Researcher: How does a nanobody grip a helical surface where glutamates lie among hydrophobic side chains, given that burying an unpaired charge is costly? The target is the flagellar protein FliJ from Enterobacteriaceae, and numbering is sequential along each chain.

Target: MQSKRLVRFYDEHCSRTITQIADCENTLNVLNEKLQDICQQSSELQQQLILLWQDHVGATLTQKDLYLLRRKEALILSYYEELQLQAQETKLFIEESIETRNQLYKLRLHYGKKKNKWEWMSERDRKSRIRKDIHKDGQAAEECVTWINQ

Starting nanobody: QVQLQESGGGLVQAGGSLRLSCAASGRTSSIRIIGWFRQAPGKEREFVAAISLSIGLTKYVDSVKGRFTISRDNSKNTVYLEMNSLKPEDTAVYYCGANKRPRSLPPGPDDYDYWGQGTQVTVSS

Predicted structure:
Amino acid sequence: MQSKRLVRFYDEHCSRTITQIADCENTLNVLNEKLQDICQQSSELQQQLILLWQDHVGATLTQKDLYLLRRKEALILSYYEELQLQAQETKLFIEESIETRNQLYKLRLHYGKKKNKWEWMSERDRKSRIRKDIHKDGQAAEECVTWINQ
Amino acid sequence: QVQLQESGGGLVQAGGSLRLSCAASGRTSSIRIIGWFRQAPGKEREFVAAISLSIGLTKYVDSVKGRFTISRDNSKNTVYLEMNSLKPEDTAVYYCGANKRPRSLPPGPDDYDYWGQGTQVTVSS
């Protein structure tokens, strides 16, 4: 009776842990896709920077023209820096999700071991009760025979 | 250089809902993460939820998953905590904190550079 309640308890917790692991894996997939997108945007900004100066190769530039080009360059570089910060943040979320998944793996193993322990104890108790019932039934049958012969 | 002001707390019956706000002012462009913490009497400050202002990624403590939602407005100067299906154990002073350079998630209280004054949330049975 008590062993069967413990088996159900640990089975429920093990199942909940399996669901939590799947949620972590889905989160990791989304985060990895986000990181790839950030890398793609970073590459596009690097290309814009190259093109910014290539468009003016061989041109005569006023001081005003040069100032405006340097302002555009600074803007592109600031966007690039922001993407690097976003990549760092995304990596922190990835690391946290991996650590969470690792802890959930350990917890699932723990609950699985506890469930198996109490399943084994529950089966042992059931076999012991069955042996006692067979002995009682044999004893009752012997008593019944005695009654009939009297 | 950053000031944080919480609002939206109050008294609510169990099962009810509240929406907390964390309004940031000052040099807010340097803020990367805003988080919500709570502290019940005689207990340590506990992490509740956090959001990255730039990329919108969120993290919740297990006890509030599915009930609380953290979000940000378009300006990224205000962060909200929508609290649904409130329980008496959610009773606490709720604080928002701002982090300029995240080092881990969930961040501990020492990882946050600025704190608000707190808003009381009381959930009656």
């Amino acid at each position: 009776m008590q062993s069967k309640r413990l088996v159900r308890f640990y089975d429920e917790h093990c199942s909940r842990t399996i669901t939590q692991i799947a949620d972590c894996e889905n989160t990791l997939n989304v985060l990895n896709e986000k990181l790839q997108d950030i890398c793609q945007q970073s590459s596009e900004l690097q290309q814009q920077l190259i093109l910014l100066w290539q468009d003016h190769v061989g041109a005569t530039l006023t001081q005003k023209d040069l100032y405006l080009l340097r302002r555009k360059e600074a803007l592109i570089l600031s966007y690039y820096e922001e993407l690097q910060l976003q990549a760092q943040e995304t990596k922190l979320f990835i690391e946290e999700s991996i650590e969470t998944r690792n802890q959930l793996y350990k917890l699932r193993l723990h609950y699985g071991k506890k469930k198996n322990k109490w399943e084994w104890m529950s089966e042992r108790d059931r076999k012991s009760r069955i042996r006692k019932d067979i002995h009682k039934d044999g004893q009752a049958a012997e008593e019944c025979v005695t009654w009939i012969n009297q | 250089q950053v000031q944080l002001q919480e609002s939206g707390g109050g008294l609510v019956q169990a099962g009810g809902s509240l929406r907390l706000s964390c309004a940031a002012s000052g040099r807010t462009s340097s803020i990367r993460i805003i988080g919500w913490f709570r502290q019940a009497p005689g207990k340590e400050r506990e992490f509740v939820a956090a959001i990255s202002l730039s990329i919108g990624l969120t993290k919740y403590v297990d006890s509030v998953k599915g009930r609380f939602t953290i979000s940000r407005d378009n300006s990224k100067n205000t962060v909200y905590l929508e609290m649904n299906s409130l329980k008496p154990e959610d009773t606490a002073v709720y604080y928002c904190g701002a982090n300029k350079r995240p080092r881990s998630l969930p961040p501990g209280p020492d990882d946050y550079d600025y704190w608000g004054q707190g808003t009381q949330v009381t959930v009656s049975s």

Modeller: Every structure and outcome here is computed, with no measurement behind it. At the start, binder Arg32, Ser52 and Ser54 converge on the target's Glu89, while binder Ser52, Leu57 and Leu105 lie against its Phe93. Each mutant is compared with the incumbent, the best design so far.

Researcher: Take p.Ser54Asn + p.Thr58Pro + p.Pro106Ile. In CDR2, Ser54 hydrogen-bonds to target Glu89 and Thr58 grazes target Phe93; in CDR3, Pro106 brushes target Glu96.

Modeller: Predicted affinity is much lower, and no reliable pose emerges. Asparagine may fit the hydrogen bond poorly, or proline may distort CDR2.

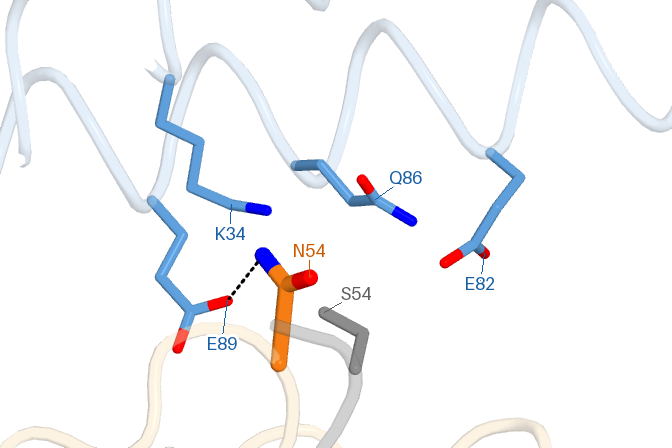
Binder p.Ser54Asn near target Gln86 and Glu89, with the old side chain gray, the new one orange and target residues blue. Throughout, dashed lines are the polar contacts of just the one model drawn; the discussion ignores those that don't recur across predictions.

Researcher: What about p.Ser54Tyr + p.Lys59Ala? Besides Ser54's bond, this involves CDR2's Lys59, which forms a salt bridge with target Glu96.

Modeller: It is a far poorer predicted binder, with no dependable placement. Tyrosine may crowd Glu89, and alanine cannot pair with a carboxylate.

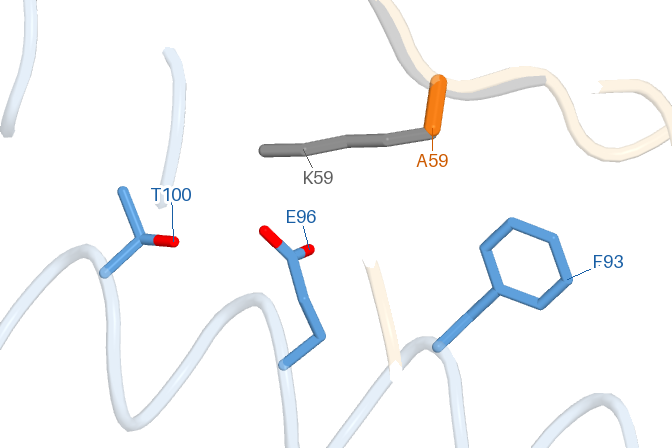
Binder p.Lys59Ala near target Phe93 and Glu96.

Researcher: And p.Ser54Asn + p.Thr58Ile, at the serine bonded to target Glu89 and the threonine skimming target Phe93?

Modeller: This is predicted to bind far more weakly, again without a settled pose. No proline is introduced here, so suspicion shifts toward Asn54, though position 58 changes both times.

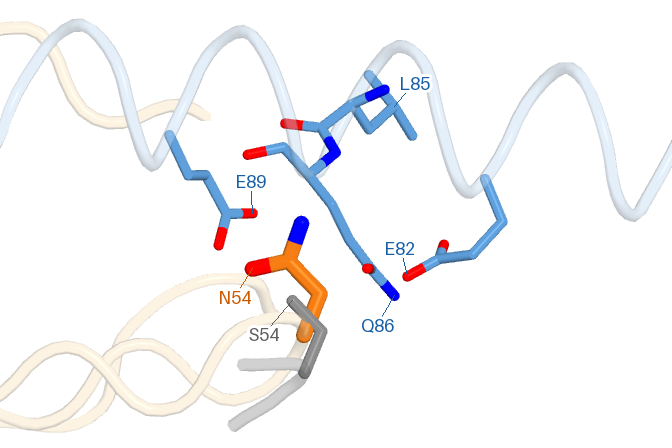
Binder p.Ser54Asn near target Glu82, Gln86 and Glu89.

Researcher: Consider p.Arg32His + p.Pro102Trp. CDR1's Arg32 bridges target Glu82 and Glu89 and rests on Leu85, while CDR3's Pro102 meets target Leu92.

Modeller: The pair is predicted to diminish binding sharply, leaving the complex uncertain. Histidine is shorter and mostly neutral, so it probably cannot serve both glutamates. Tryptophan may also be too bulky.

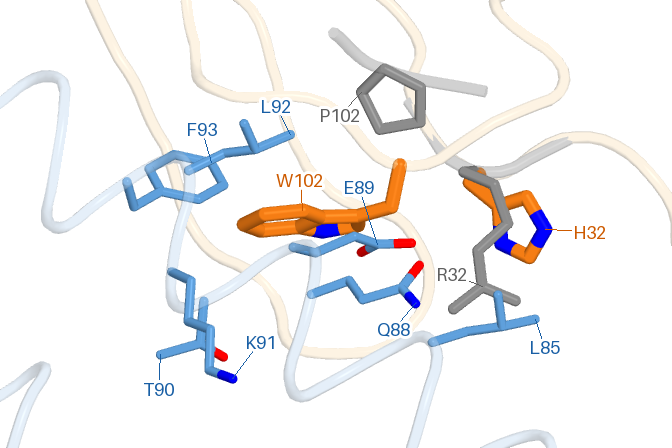
Binder p.Arg32His + p.Pro102Trp near target Leu85, Glu89 and Leu92.

Researcher: How does p.Leu57Val + p.Lys59Tyr fare? CDR2's Leu57 sits against target Leu31 and Phe93, and Lys59 pairs with target Glu96.

Modeller: Predicted affinity is far lower, with no trustworthy arrangement. Valine may fall short of the hydrophobic patch, while tyrosine gives up the charge.

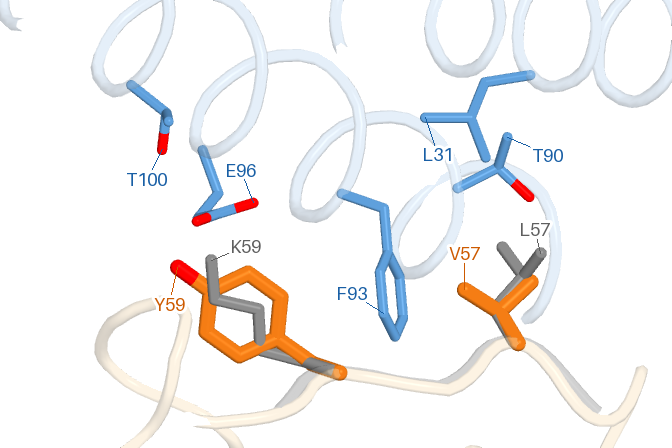
Binder p.Leu57Val + p.Lys59Tyr near target Leu31, Phe93 and Glu96.

Researcher: Take p.Arg32Asn + p.Leu57Arg + p.Leu105Asn + p.Pro106Tyr. On the target, Arg32 holds Glu82 and Glu89, Leu57 covers Leu31 and Phe93, Leu105 covers Leu92 and Phe93, and Pro106 skims Glu96.

Modeller: The mutant is a much poorer predicted binder and finds no clear pose. It removes a charge facing the acids and puts polar groups against hydrophobic ones; either could be responsible.

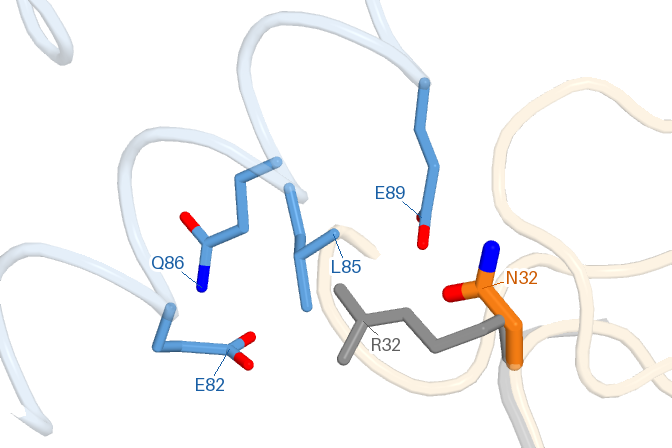
Binder p.Arg32Asn near target Glu82, Leu85 and Glu89.

Researcher: What of p.Arg32Lys + p.Ser52Arg + p.Ser54Thr + p.Thr58Met? The first three old residues all bond to target Glu89, and Ser52 and, faintly, Thr58 touch target Phe93.

Modeller: Together they are predicted to diminish binding greatly, and the docking is unresolved. The added positive charge does not compensate, which suggests that geometry matters around Glu89.

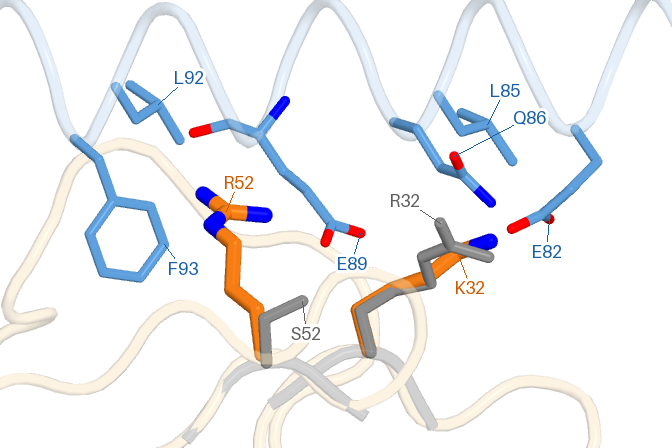
Binder p.Arg32Lys + p.Ser52Arg near target Glu82, Glu89 and Phe93.

Researcher: And p.Arg32Lys + p.Ile55Leu + p.Pro102Tyr + p.Pro106Tyr? Arg32 spans its two glutamates, CDR2's Ile55 lies on target Gln86, Glu89 and Thr90, and the prolines meet target Leu92 and, marginally, Glu96.

Modeller: It is predicted to bind much more weakly, without a credible pose. Lysine keeps the charge but lacks arginine's broad hydrogen-bonding group. The other swaps could contribute too.

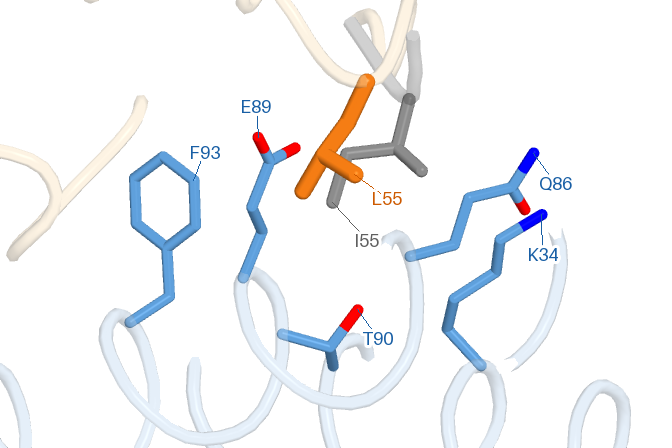
Binder p.Ile55Leu near target Gln86, Glu89 and Thr90.

Researcher: Consider p.Ser54Tyr + p.Leu57His, replacing the hydroxyl at target Glu89 and the leucine on target Leu31 and Phe93.

Modeller: Predicted affinity is lower by a wide margin, and the placement is unreliable. Tyr54 may again be oversized, and histidine may be too polar for that patch.

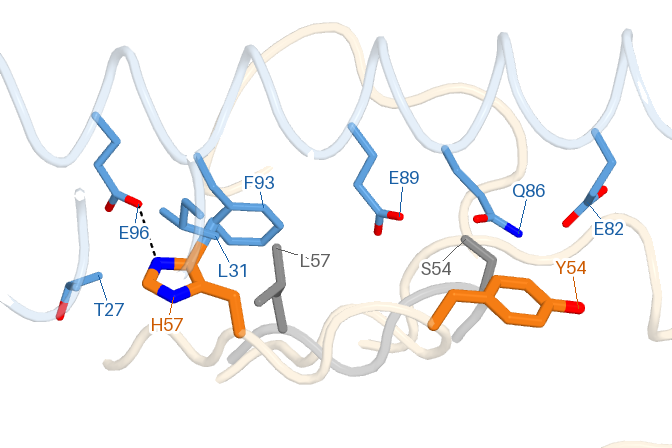
Binder p.Ser54Tyr + p.Leu57His near target Leu31, Glu89 and Phe93.

Researcher: How about p.Leu57Phe + p.Pro102Val? Leu57 contacts target Leu31 and Phe93, and Pro102 contacts target Leu92.

Modeller: This is a better predicted binder and becomes the incumbent. Phe57 keeps the leucine's partners and adds target Val30 and Lys34. Val102 touches target Glu89 as well as Leu92, and binder Ile55 now reaches Phe93. Fuller nonpolar packing is a likely reason, though the two swaps cannot be credited separately.

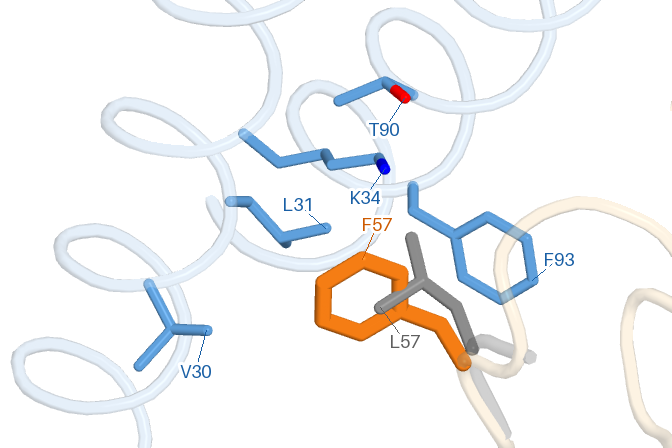
Binder p.Leu57Phe near target Val30, Leu31, Lys34 and Phe93.

Researcher: On that background, what about p.Ser54Ala + p.Lys100Asp + p.Val102Pro + p.Pro107Glu? Ser54 bonds to target Glu89, Val102 touches target Glu89 and Leu92, and CDR3's Lys100 and Pro107 have no lasting contact.

Modeller: Predicted affinity is much lower, with no convincing pose. Alanine is small but cannot supply the hydrogen bond, and the extra negative charge may be repelled by this acidic face.

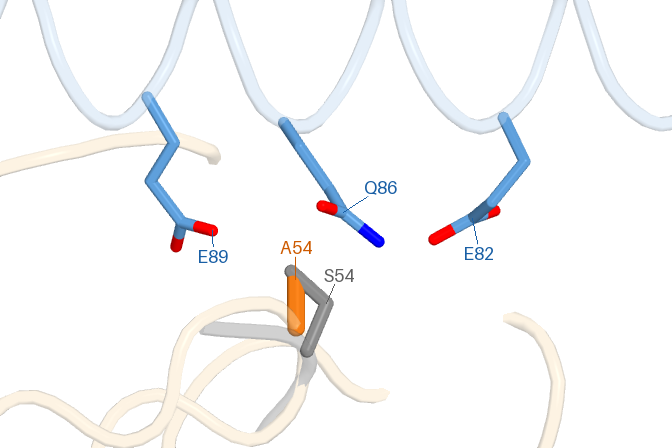
Binder p.Ser54Ala near target Glu82, Gln86 and Glu89.

Researcher: Take p.Ile55Pro + p.Leu105Trp. In the incumbent, Ile55 touches target Lys34, Gln86, Glu89, Thr90 and Phe93, while Leu105 touches target Leu92 and Glu96.

Modeller: It is predicted to bind more weakly, and the pose moves. Pro55 retains only Phe93, and Trp105 lies on Phe93 and Glu96. Binder Phe57 picks up target Glu96 and Ser97, but Arg32 loses target Glu82 and Leu85, and Ser52 loses its bond to Glu89. The new packing apparently does not repay those losses.

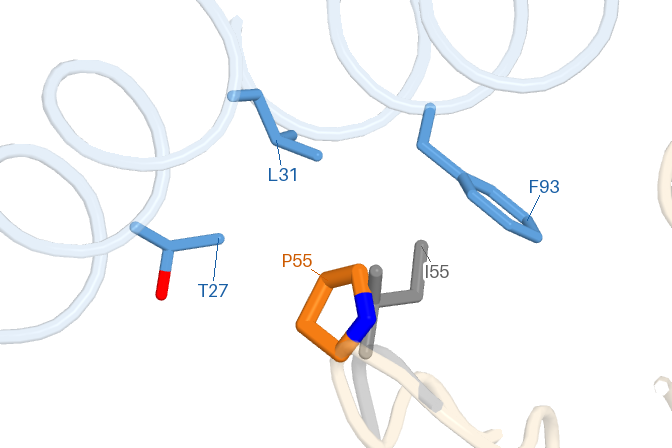
Binder p.Ile55Pro with target Thr27, Leu31 and Phe93.

Researcher: And p.Arg32Ser + p.Phe57Trp + p.Val102Pro + p.Arg103Gln? On the target, Arg32 pairs with Glu82 and Glu89, Phe57 covers Val30, Leu31, Lys34 and Phe93, Val102 meets Glu89 and Leu92, and CDR3's Arg103 grazes Leu92.

Modeller: The mutant is a far poorer predicted binder, with an undefined interface. Serine cannot replace the salt bridges, and tryptophan may overfill the space that phenylalanine occupies.

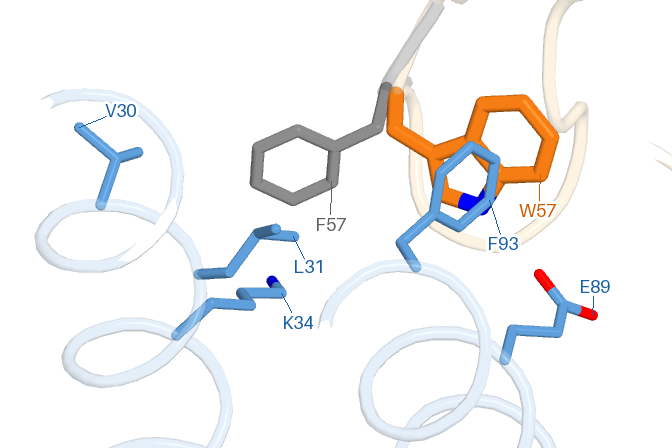
Binder p.Phe57Trp near target Val30, Leu31 and Phe93.

Researcher: What of p.Ser104Arg + p.Leu105Lys + p.Pro106Leu + p.Gly108Pro, all in CDR3? Leu105 rests on target Leu92 and Glu96, Pro106 brushes Glu96, and the other two make no stable contact.

Modeller: The set is predicted to boost binding, so it becomes the incumbent. Arg104 forms salt bridges with target Glu95 and Glu99, and Lys105 with Glu99. Leu106 still only brushes Glu96, and Pro108 stays clear. Binder Phe57 trades target Val30 for Thr27 and Val102 gains Phe93, while Ser52 and Ile55 let go of Glu89. Long cationic side chains plausibly suit this acidic stretch, though no swap is isolated.

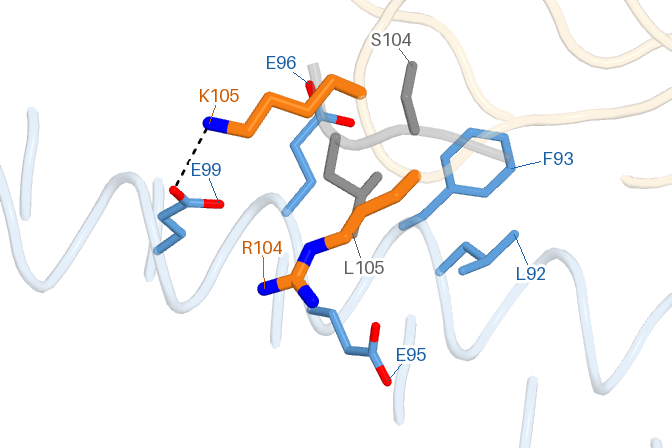
Binder p.Ser104Arg + p.Leu105Lys near target Glu95, Glu96 and Glu99.

Researcher: Consider p.Arg32Ala + p.Arg103Tyr + p.Leu106Val. Arg32 still holds target Glu82, Glu89 and Leu85, while Arg103 and Leu106 only skim target Leu92 and Glu96, respectively.

Modeller: Predicted affinity is far lower, and no firm pose remains. Losing Arg32 is the likeliest cause, since the other two contribute little contact.

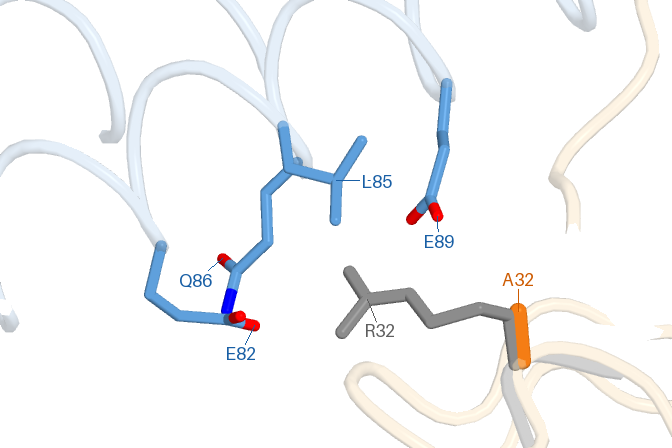
Binder p.Arg32Ala near target Glu82, Leu85 and Glu89.

Researcher: How does p.Ile34Met + p.Asn99Arg + p.Pro107Glu fare? Binder Ile34 is in CDR1, the others are in CDR3, and none touches the target steadily.

Modeller: It is predicted to bind more tightly and takes over as incumbent. The new residues make no steady contact either. Binder Ser52 regains its bond to target Glu89 but leaves Phe93, and Arg104 settles against target Leu92 and Glu96 while losing its salt bridge to Glu95. An effect on loop shape is possible, but the contacts do not explain the gain.

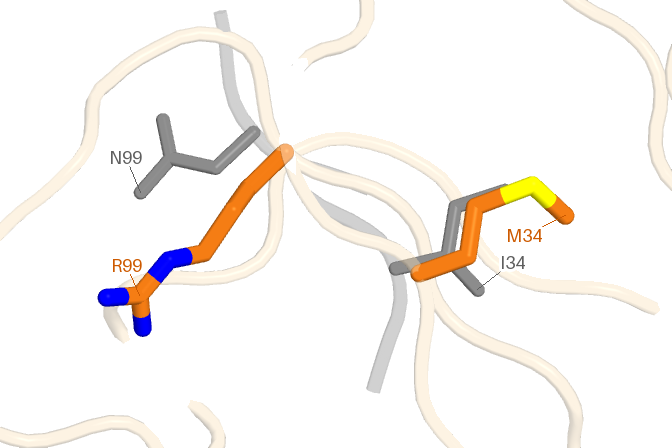
Binder p.Ile34Met + p.Asn99Arg, with no target residue close enough to be drawn.

Researcher: Which design comes out best overall?

Modeller: That one, a far better predicted binder than the start, with a confidently modelled interface. It carries p.Ile34Met + p.Leu57Phe + p.Asn99Arg + p.Pro102Val + p.Ser104Arg + p.Leu105Lys + p.Pro106Leu + p.Pro107Glu + p.Gly108Pro.

Final nanobody: QVQLQESGGGLVQAGGSLRLSCAASGRTSSIRIMGWFRQAPGKEREFVAAISLSIGFTKYVDSVKGRFTISRDNSKNTVYLEMNSLKPEDTAVYYCGARKRVRRKLEPPDDYDYWGQGTQVTVSS

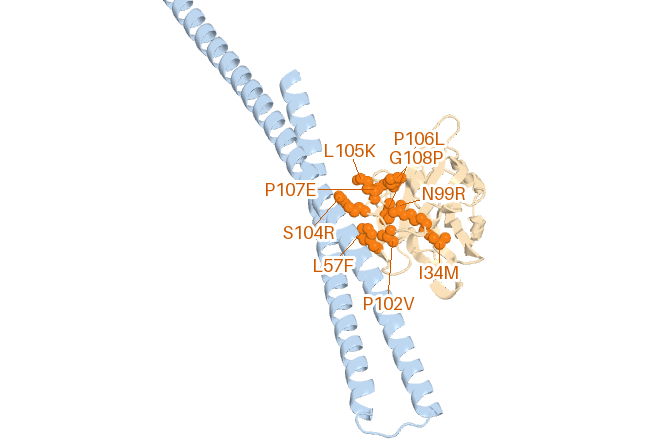
The whole final complex, with the target pale blue, the binder pale orange and side chains that differ from the start as orange spheres.

Researcher: So what does this target want from a binder?

Modeller: The predictions favor hydrophobic packing flanked by partners for the glutamates. On one side, binder Arg32 bridges target Glu82 and Glu89, with the small hydroxyls of Ser52 and Ser54 also bonding to Glu89. In the middle, binder Ile55, Phe57, Val102 and Leu106 gather around target Phe93, with Phe57 extending to Thr27 and Leu31. On the other side, long cationic residues at binder 104 and 105 suit the acidic stretch, both ending up paired with target Glu96. Framework Asp62 adds a hydrogen bond to target Gln20.

The predictions argue against replacing binder Arg32, even with lysine, or Ser54, even with threonine. They also disfavor small, polar or oversized residues at 57, large aromatics at 102 and proline at 55. Each of these appears only alongside other swaps, so the warnings are inferences, firmest for the repeated losses at 32 and 54.